# Designing an antibody Fv against a DUF2087 protein

The target is a DUF2087 domain-containing protein from Catenuloplanes, possibly a single domain of it.

Target sequence: MSDADDAAVRTFVRDGRLTAMPGKLSRRRAVLDHLARASFAPGRRYREPEINDILRAWCDGVPGVDHVAIRRYLIDLDILAREDGLYWRAYEA

Starting Fv, with heavy chain (HC) and light chain (LC) each numbered sequentially: VH: EVQLVQSGAEVKKPGESLRISCKGSGYDVDDLLLSWVRQMPGKGLEWMGRIFIYSSHINYSPSFQGHVTLSADKSISTAYLQWSSLKASDTAIYYCARLEFLDQLVLDSWGQGTLVTVSS VL: DIQMTQSPSSLSASVGDRVTITCRASQSIDDYLNWYQQKPGKAPKLLIYAATTLQSGVPSRFSGRLSGTDFTLTISSLQPEDFATYYCQQDYSSSYTFGQGTKVEIK

Computed backbone of the complex, before any changes:
């Protein structure tokens, strides 16, 4: 993890929650990668309700950030993969 | 003005190598998450993969993994699509397209396309 | 991979006609479905994302609808500039797939 990635996490993550969604893709990817490493075990498959519960905990009470958006970004930024209602980590860190 | 500018048309023979490019002119390099899309003559669109130029992180379509190489040079905001050994079946137009980063990620900005013709 | 099956593959229509194009996903993809328009010699242009949301600058005669795994693009009153090929594309999976396209031609 680069110094820039560490700085993004310090800025946008507090007490196991997002403070906001980063505007730049590089910062967003770093923060969401951190979220995924903290939340999802390598090699484990998750159903969407499980994913939603975990993601709600990260964004509960944060204006302008919802779990559906986070779930979509995790897929589009190649942090999680999904198929047929199952989710898993796309890479090990 | 912001735009995706692709390299010019190519005429090649089977077995030759080729690298084509897509430059994100006027974009912040941190915002360049680019997909490559193939369109064979008279056929539909096929997603080949994507690359985040800033980090060089790549995701390949299973149909194209091992057949093409994606790469990037972030110092010039440019992504590349490369073949080590072209086949006649690689004849197509190749588009690059940017995932727009607003409310959700969608392929909203497209380059002009690069025609690659591979014939004996 | 998620297969997207478009129908019809082509259709002929007149200016002013109501045109409907259907796309079916091989599995549930929620509303992760986009529609594109492509004119000959041009790059595709995004029309609709999230199954029903019009992209900025797209005329209101275009609309999207979904029911289960069936998605429709409707042009309420076809205009001369709407003669093109239309593609659906899913972004539910990190591996995107397109439908095979529907060509809309002048009758």
């Amino acid at each position: 993890m680069s110094d820039a990635d560490d700085a993004a996490v310090r800025t946008f993550v507090r007490d196991g929650r997002l403070t906001a969604m980063p505007g730049k893709l590089s910062r967003r990817r770093a923060v969401l990668d951190h979220l995924a490493r903290a939340s999802f075990a390598p090699g484990r498959r998750y159903r969407e309700p499980e994913i939603n519960d975990i993601l709600r905990a990260w964004c509960d009470g944060v204006p302008g950030v919802d779990h559906v958006a986070i779930r979509r970004y995790l897929i589009d930024l190649d942090i999680l993969a999904r198929e047929d209602g199952l989710y898993w980590r796309a890479y090990e860190a | 003005e912001v735009q995706l500018v692709q390299s010019g048309a190519e005429v090649k023979k089977p077995g030759e190598s080729l690298r084509i490019s897509c430059k994100g002119s006027g974009y912040d390099v941190d915002d360049l998450l680019l997909s490559w899309v193939r369109q064979m003559p008279g056929k539909g669109l096929e997603w080949m993969g994507r690359i985040f130029i800033y980090s060089s992180h790549i995701n390949y379509s299973p149909s194209f993994q091992g057949h093409v190489t994606l790469s990037a040079d972030k110092s010039i905001s440019t992504a590349y699509l490369q073949w080590s050994s072209l086949k006649a079946s690689d004849t197509a137009i190749y588009y690059c397209a940017r995932l727009e980063f607003l409310d959700q990620l969608v392929l909203d900005s497209w380059g002009q396309g690069t025609l690659v013709t591979v014939s004996s | 991979d998620i297969q997207m099956t478009q129908s019809p593959s082509s259709l002929s229509a007149s200016v002013g006609d109501r045109v409907t194009i259907t796309c079916r996903a091989s599995q549930s993809i929620d509303d992760y479905l986009n529609w594109y328009q492509q004119k000959p010699g041009k790059a595709p242009k995004l029309l609709i994302y999230a199954a029903t949301t019009l992209q900025s600058g797209v005329p209101s005669r275009f609309s999207g609808r979904l029911s289960g795994t069936d998605f429709t693009l409707t042009i309420s009153s076809l205009q001369p500039e709407d003669f093109a090929t239309y593609y659906c594309q899913q972004d539910y999976s990190s591996s995107y797939t397109f439908g095979q396209g529907t060509k809309v031609e002048i009758k």

All structures and effects on binding here are computed predictions, not measurements.

## LC S93D/S94M

The double swap LC S93D/S94M is predicted to impair binding severely. Both serines lie in CDR-L3 at the edge of contact, LC S93 near target I75 and R82, and LC S94 near target I75 and D78. With aspartate and methionine there, the Fv has no reliable placement on the target. Added bulk or charge may be responsible, but the two swaps cannot be separated. The starting design remains the running best.

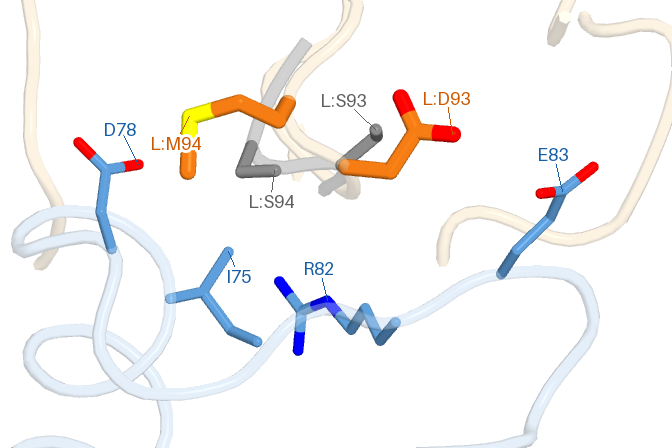
LC S93D/S94M laid onto the earlier design's pose near target I75, D78, R82 and E83, with old side chains gray, new ones orange and target residues blue. Throughout, dashed lines are the polar contacts of just the one model drawn; some don't hold up in repeat predictions, and the text doesn't count them.

## HC L99Y/LC D30K

With HC L99Y/LC D30K, computed binding is essentially unchanged. In CDR-L1, LC D30 sits close to the like charge of target E48. Lysine turns this into a salt bridge but also approaches the positive target R71, perhaps exchanging one repulsion for another. In CDR-H3, HC L99 grazes target D76, and tyrosine finds no lasting partner. Neither swap is kept.

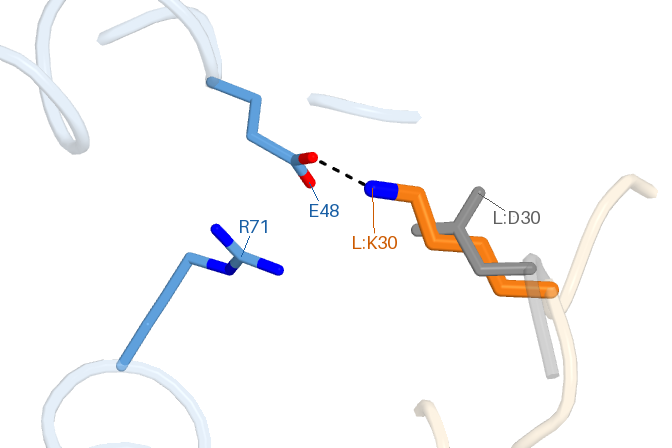
LC D30K with target E48 and R71.

## HC H57Y/LC S93Y

HC H57Y/LC S93Y ranks far worse and is dropped. HC H57, in CDR-H2, hydrogen-bonds to target R29 and rests against R29, D78 and Y91. The variant yields no dependable pose, so its contacts cannot be read. A larger ring may not fit among those target residues, or tyrosine may crowd LC position 93.

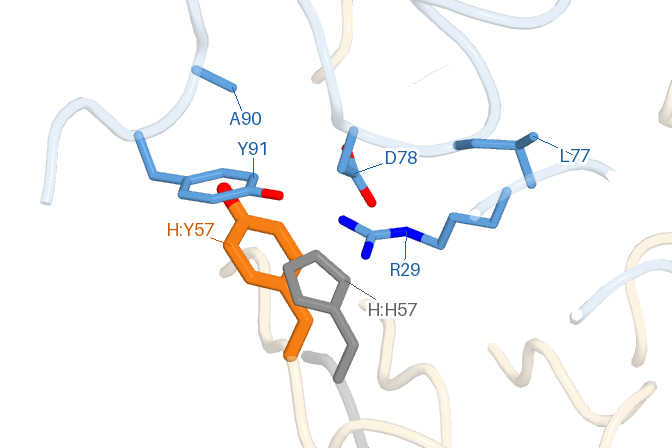
HC H57Y with target R29, L77, D78, A90 and Y91.

## LC Y92N/Y96F

Computed binding goes down sharply for LC Y92N/Y96F, which is also discarded. LC Y92 lies against target R82, makes a backbone hydrogen bond to it, and hydrogen-bonds to the backbone of target G85. LC Y96 only skims target D76. The variant has no trustworthy pose. Losing the well-connected ring at LC 92 is a plausible cause, although the hydroxyl at LC 96 disappears too.

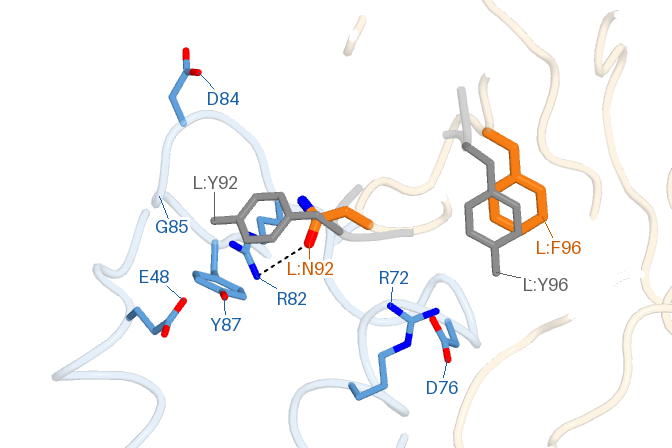
LC Y92N/Y96F with target E48, R72, D76, R82, D84, G85 and Y87.

## LC Q27H

LC Q27H ranks level with the running best and is not kept. The CDR-L1 glutamine hydrogen-bonds to the backbone of target D84. Histidine only brushes target E83 and D84, while LC Y92 gains contact with E83. The glutamine's bond therefore seems dispensable, or easily compensated.

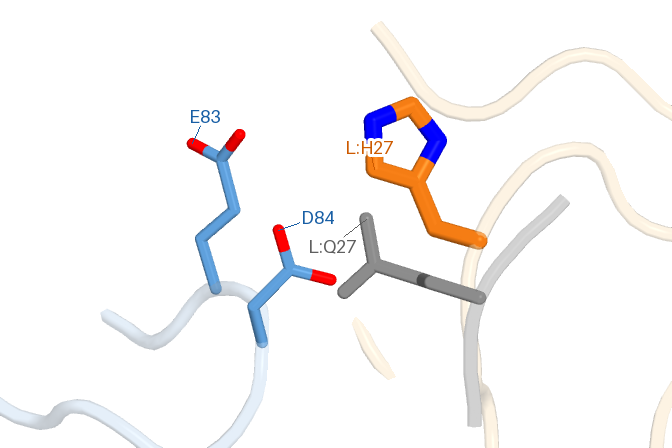
LC Q27H with target E83 and D84.

## LC Y32N

LC Y32N is predicted to improve binding and becomes the running best. The CDR-L1 tyrosine lies against target R72 and R82, whereas the smaller asparagine hydrogen-bonds to R72. Arginine can pair with either an aromatic face or an amide oxygen, so this exchange alone does not explain the gain.

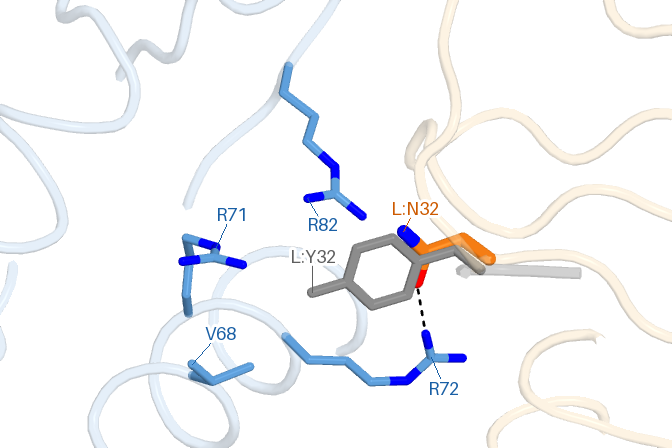
LC Y32N with target V68, R71, R72 and R82.

## HC S55D/LC S95K

Computed binding goes up with HC S55D/LC S95K. Neither serine has a stable target contact. The new CDR-H2 aspartate forms a salt bridge with target R29, while the CDR-L3 lysine stays unengaged. CDR-H3 also gains contacts: HC F101 makes a backbone hydrogen bond to target R28, and HC L105 makes one to target R72 and leans against it. The salt bridge is an attractive explanation, but the gain belongs to the pair. Both swaps join LC N32 in the running best.

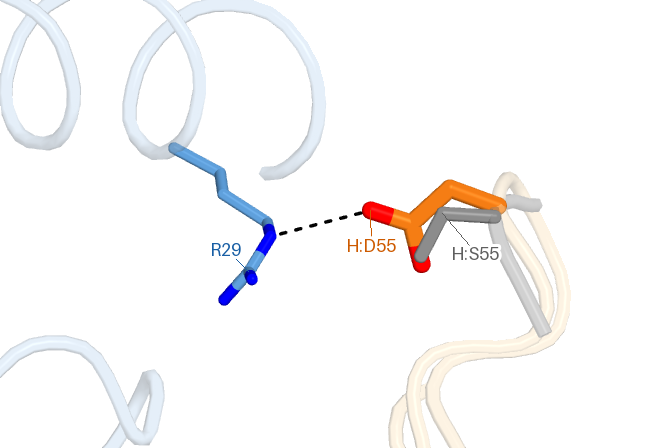
HC S55D with target R29.

## HC F52T/LC Y96L

HC F52T/LC Y96L ranks worse and is rejected. The CDR-H2 phenylalanine covers target L25, S26 and R29, whereas threonine offers just a hydrogen bond to R29. HC H57 loses its hold on target R29, and HC D30 loses a backbone bond to target S26, despite new contacts at target K24 and D84. Leucine at LC 96 gives up the faint touch on target D76. A small polar group may be a poor substitute for a broad ring at HC 52, though LC L96 could contribute.

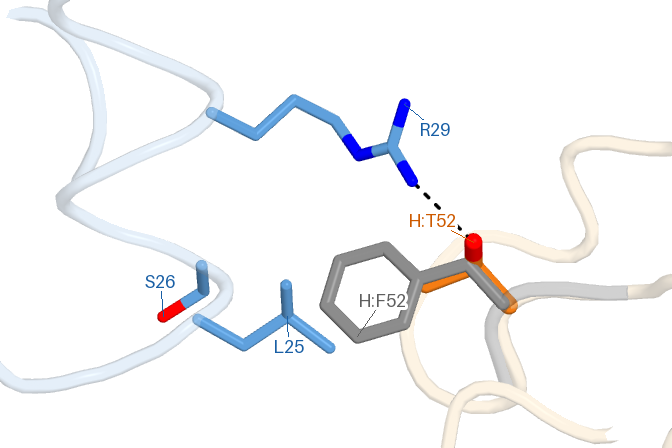
HC F52T with target L25, S26 and R29.

## HC F101Y/LC Y96E

HC F101Y/LC Y96E has little predicted effect on binding and is not carried forward. HC F101 contacts target L25 and bonds through backbone to R28, while tyrosine lies against target R72 instead. LC E96 has no consistent partner. Salt bridges from HC D28 to target K24 and from HC R50 to target D78 vanish, as does the backbone bond from HC D30 to target S26. These contacts do not explain why the ranking holds.

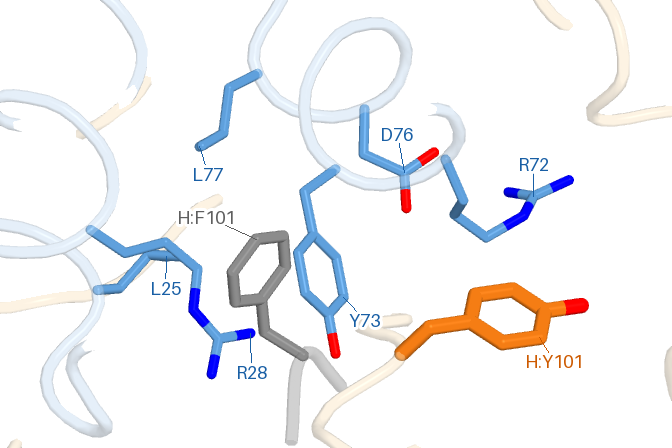
HC F101Y with target L25, R28, R72, Y73, D76 and L77.

## HC D30L/LC D91E

HC D30L/LC D91E is predicted to impair binding greatly. In CDR-H1, HC D30 touches target S26 and shares a backbone hydrogen bond with it. Leucine disengages, and HC D31 takes up contacts with target L25 and S26. In CDR-L3, glutamate preserves the salt bridge from LC 91 to target R72 but approaches the negative target D76. HC H57, F101 and L105 each lose a contact as well. A hydrophobic residue on a polar edge and a misplaced charge are both possible causes, and neither swap stays.

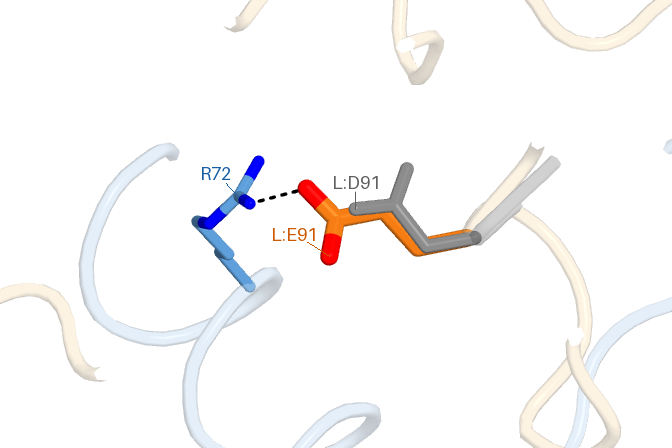
LC D91E with target R72.

## LC N32Y

The reversion LC N32Y ranks about the same. The hydrogen bond to target R72 gives way to ring contacts with R72 and R82, and HC D30 gains contact with target K24. Asparagine's earlier advantage is not evident now that HC D55 and LC K95 are present, suggesting that it depends on context. The running best keeps LC N32.

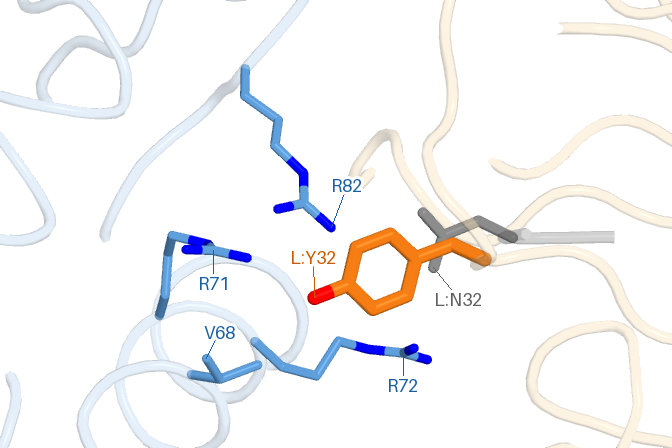
LC N32Y with target V68, R71, R72 and R82.

## HC Y54I/LC Y92R

Computed binding goes down with HC Y54I/LC Y92R, so the pair is set aside. In CDR-H2, HC Y54 rests on target S26, which isoleucine hardly reaches. LC R92 retains the backbone bond and contact with target R82 and adds a salt bridge to target E48. However, it brings positive charge beside R82 and loses tyrosine's contacts with target E83 and G85. HC D30 gains a bond to target S26, while HC F101 loses its bond to target R28. Both variants that replace LC Y92 fare poorly, although each carries a second swap.

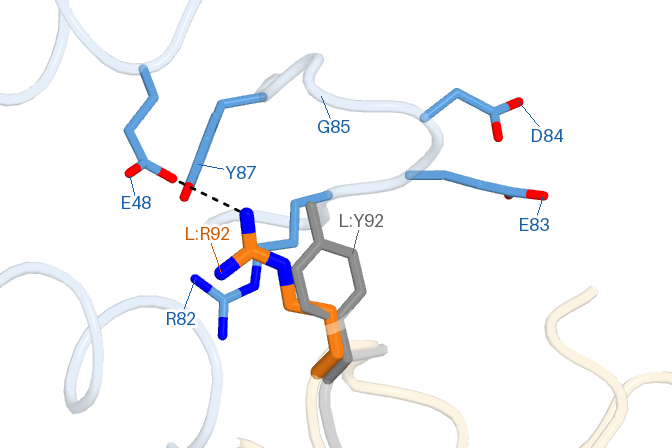
LC Y92R with target E48, R82, E83, D84, G85 and Y87.

## HC D55N/LC S93V

HC D55N/LC S93V ranks far below the running best and is discarded. Asparagine has nearly the shape of aspartate but no charge, and the salt bridge to target R29 fades to a glancing contact. HC H57 also lets go of R29, and HC F101 leaves target L25. LC V93 presses against target R82, which serine only approaches. The lost charge may matter, but so may the valine: every variant that enlarges LC S93 ranks far worse.

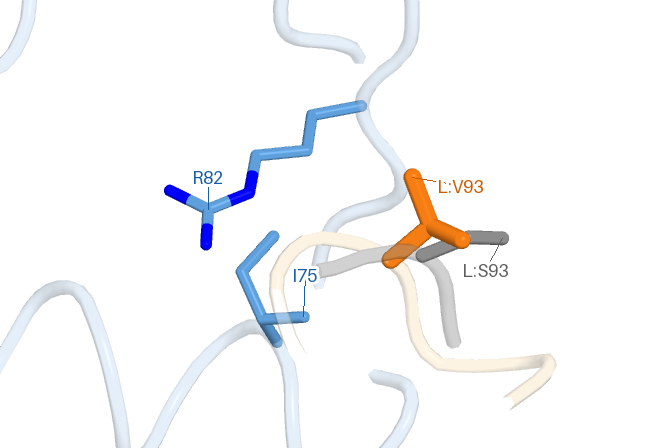
LC S93V with target I75 and R82.

## HC L105A/LC D91E

For HC L105A/LC D91E, computed binding holds steady, and neither swap is adopted. HC L105 contacts target R72 and Y73 and makes a backbone bond to R72, whereas alanine contacts target D76. LC E91 loses the salt bridge to target R72 and again sits near D76. New contacts may compensate: HC Q104 bonds to target R72, LC D1 bonds to target E83, and HC F101 meets target D76 while releasing R28. Since LC D91E is tolerated here, HC D30L becomes the likelier cause of the earlier drop.

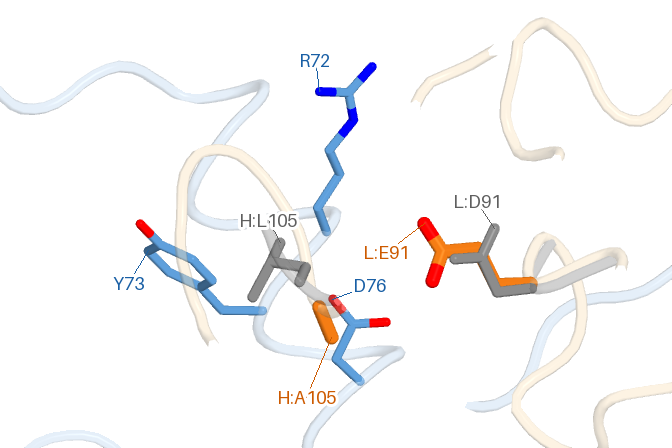
HC L105A/LC D91E with target R72, Y73 and D76.

## LC N32Y/Y96W

LC N32Y/Y96W is predicted to improve binding and becomes the running best. LC Y32 again replaces a hydrogen bond to target R72 with ring contacts to R72 and R82. LC W96 has no persistent target contact, where tyrosine skims D76. HC D30 trades its backbone bond to target S26 for a salt bridge to K24, and HC D31 engages target L25 and S26. Contacts from HC L33 to target L25 and from HC R50 to target D78 are lost.

LC N32Y alone is neutral in this same background, so the gain points to tryptophan, by itself or together with LC Y32. It may act indirectly by shaping the loops, as its own contacts offer no explanation.

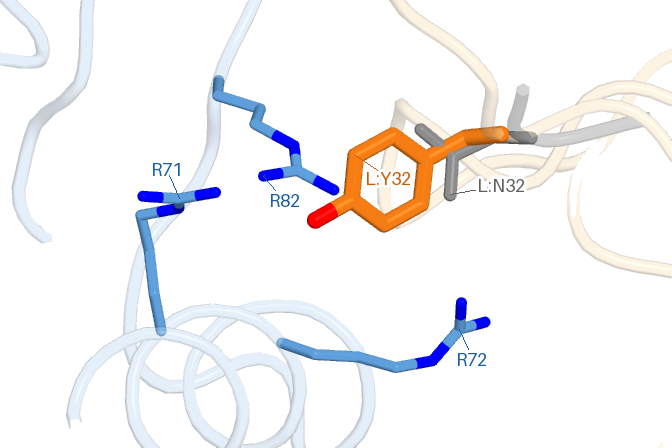
LC N32Y with target R71, R72 and R82.

## HC D30N/LC D91G

Computed binding goes down steeply with HC D30N/LC D91G, and the running best stands. Two salt bridges disappear, from HC D30 to target K24 and from LC D91 to target R72. Asparagine settles against target S26 with a backbone bond, while HC D31 loses its contacts there. Glycine lies only loosely near target D76 and R82. HC R50 regains target D78 and HC F101 meets target L25 and Y73, apparently too little to offset removing two acids from a basic surface.

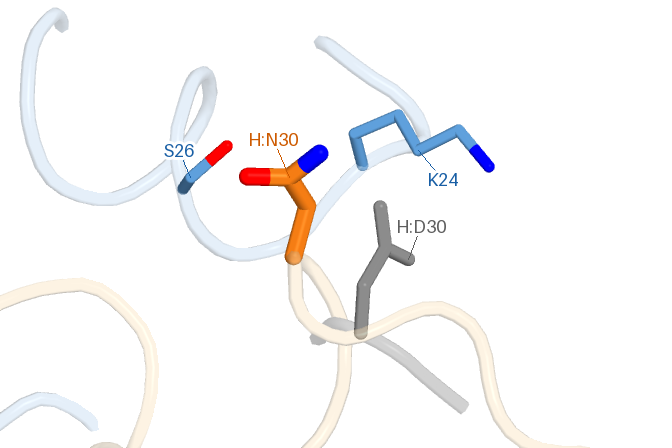
HC D30N with target K24 and S26.

## The best design and what the target favors

The best design carries HC S55D and LC S95K/Y96W, with tyrosine restored at LC 32. It ranks far better than the start, and its modelled interface is confident.

Final sequence: VH: EVQLVQSGAEVKKPGESLRISCKGSGYDVDDLLLSWVRQMPGKGLEWMGRIFIYDSHINYSPSFQGHVTLSADKSISTAYLQWSSLKASDTAIYYCARLEFLDQLVLDSWGQGTLVTVSS VL: DIQMTQSPSSLSASVGDRVTITCRASQSIDDYLNWYQQKPGKAPKLLIYAATTLQSGVPSRFSGRLSGTDFTLTISSLQPEDFATYYCQQDYSSKWTFGQGTKVEIK

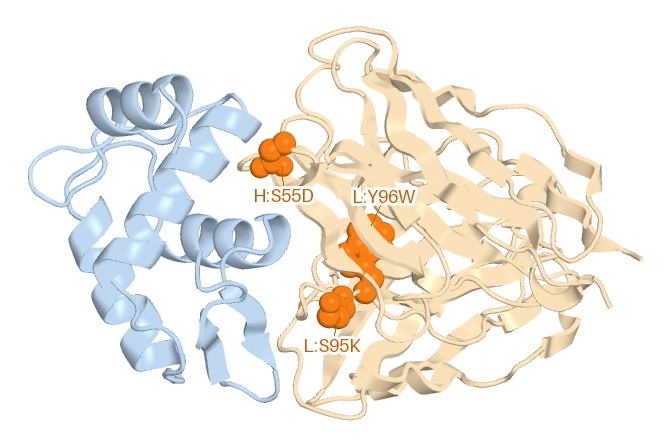
The whole final complex, with the target pale blue, the binder pale orange and side chains that differ from the start as orange spheres.

The predictions favor acids facing the target's basic residues: HC D30 at K24, HC D55 at R29 and LC D91 at R72. They also favor rings across its surface, with HC F52 and Y54 around target S26, HC F101 on target R72, and LC Y92 on target R82 and E83. Polar side chains complete the interface, as HC D31 bonds to target L25 and S26, HC H57 to target R29 and D78, and HC N59 to D78.

LC 32 accepts tyrosine or asparagine, and tryptophan is favored at LC 96 alongside LC Y32. LC 27 and 30 and HC 99, 101 and 105 appear to leave room for change. The predictions argue against removing the three acids' charges, replacing the rings at HC 52, HC 54 or LC 92, putting tyrosine at HC 57, or enlarging LC S93. These cautions all come from paired swaps, so they are firmer for the combinations than for any single position.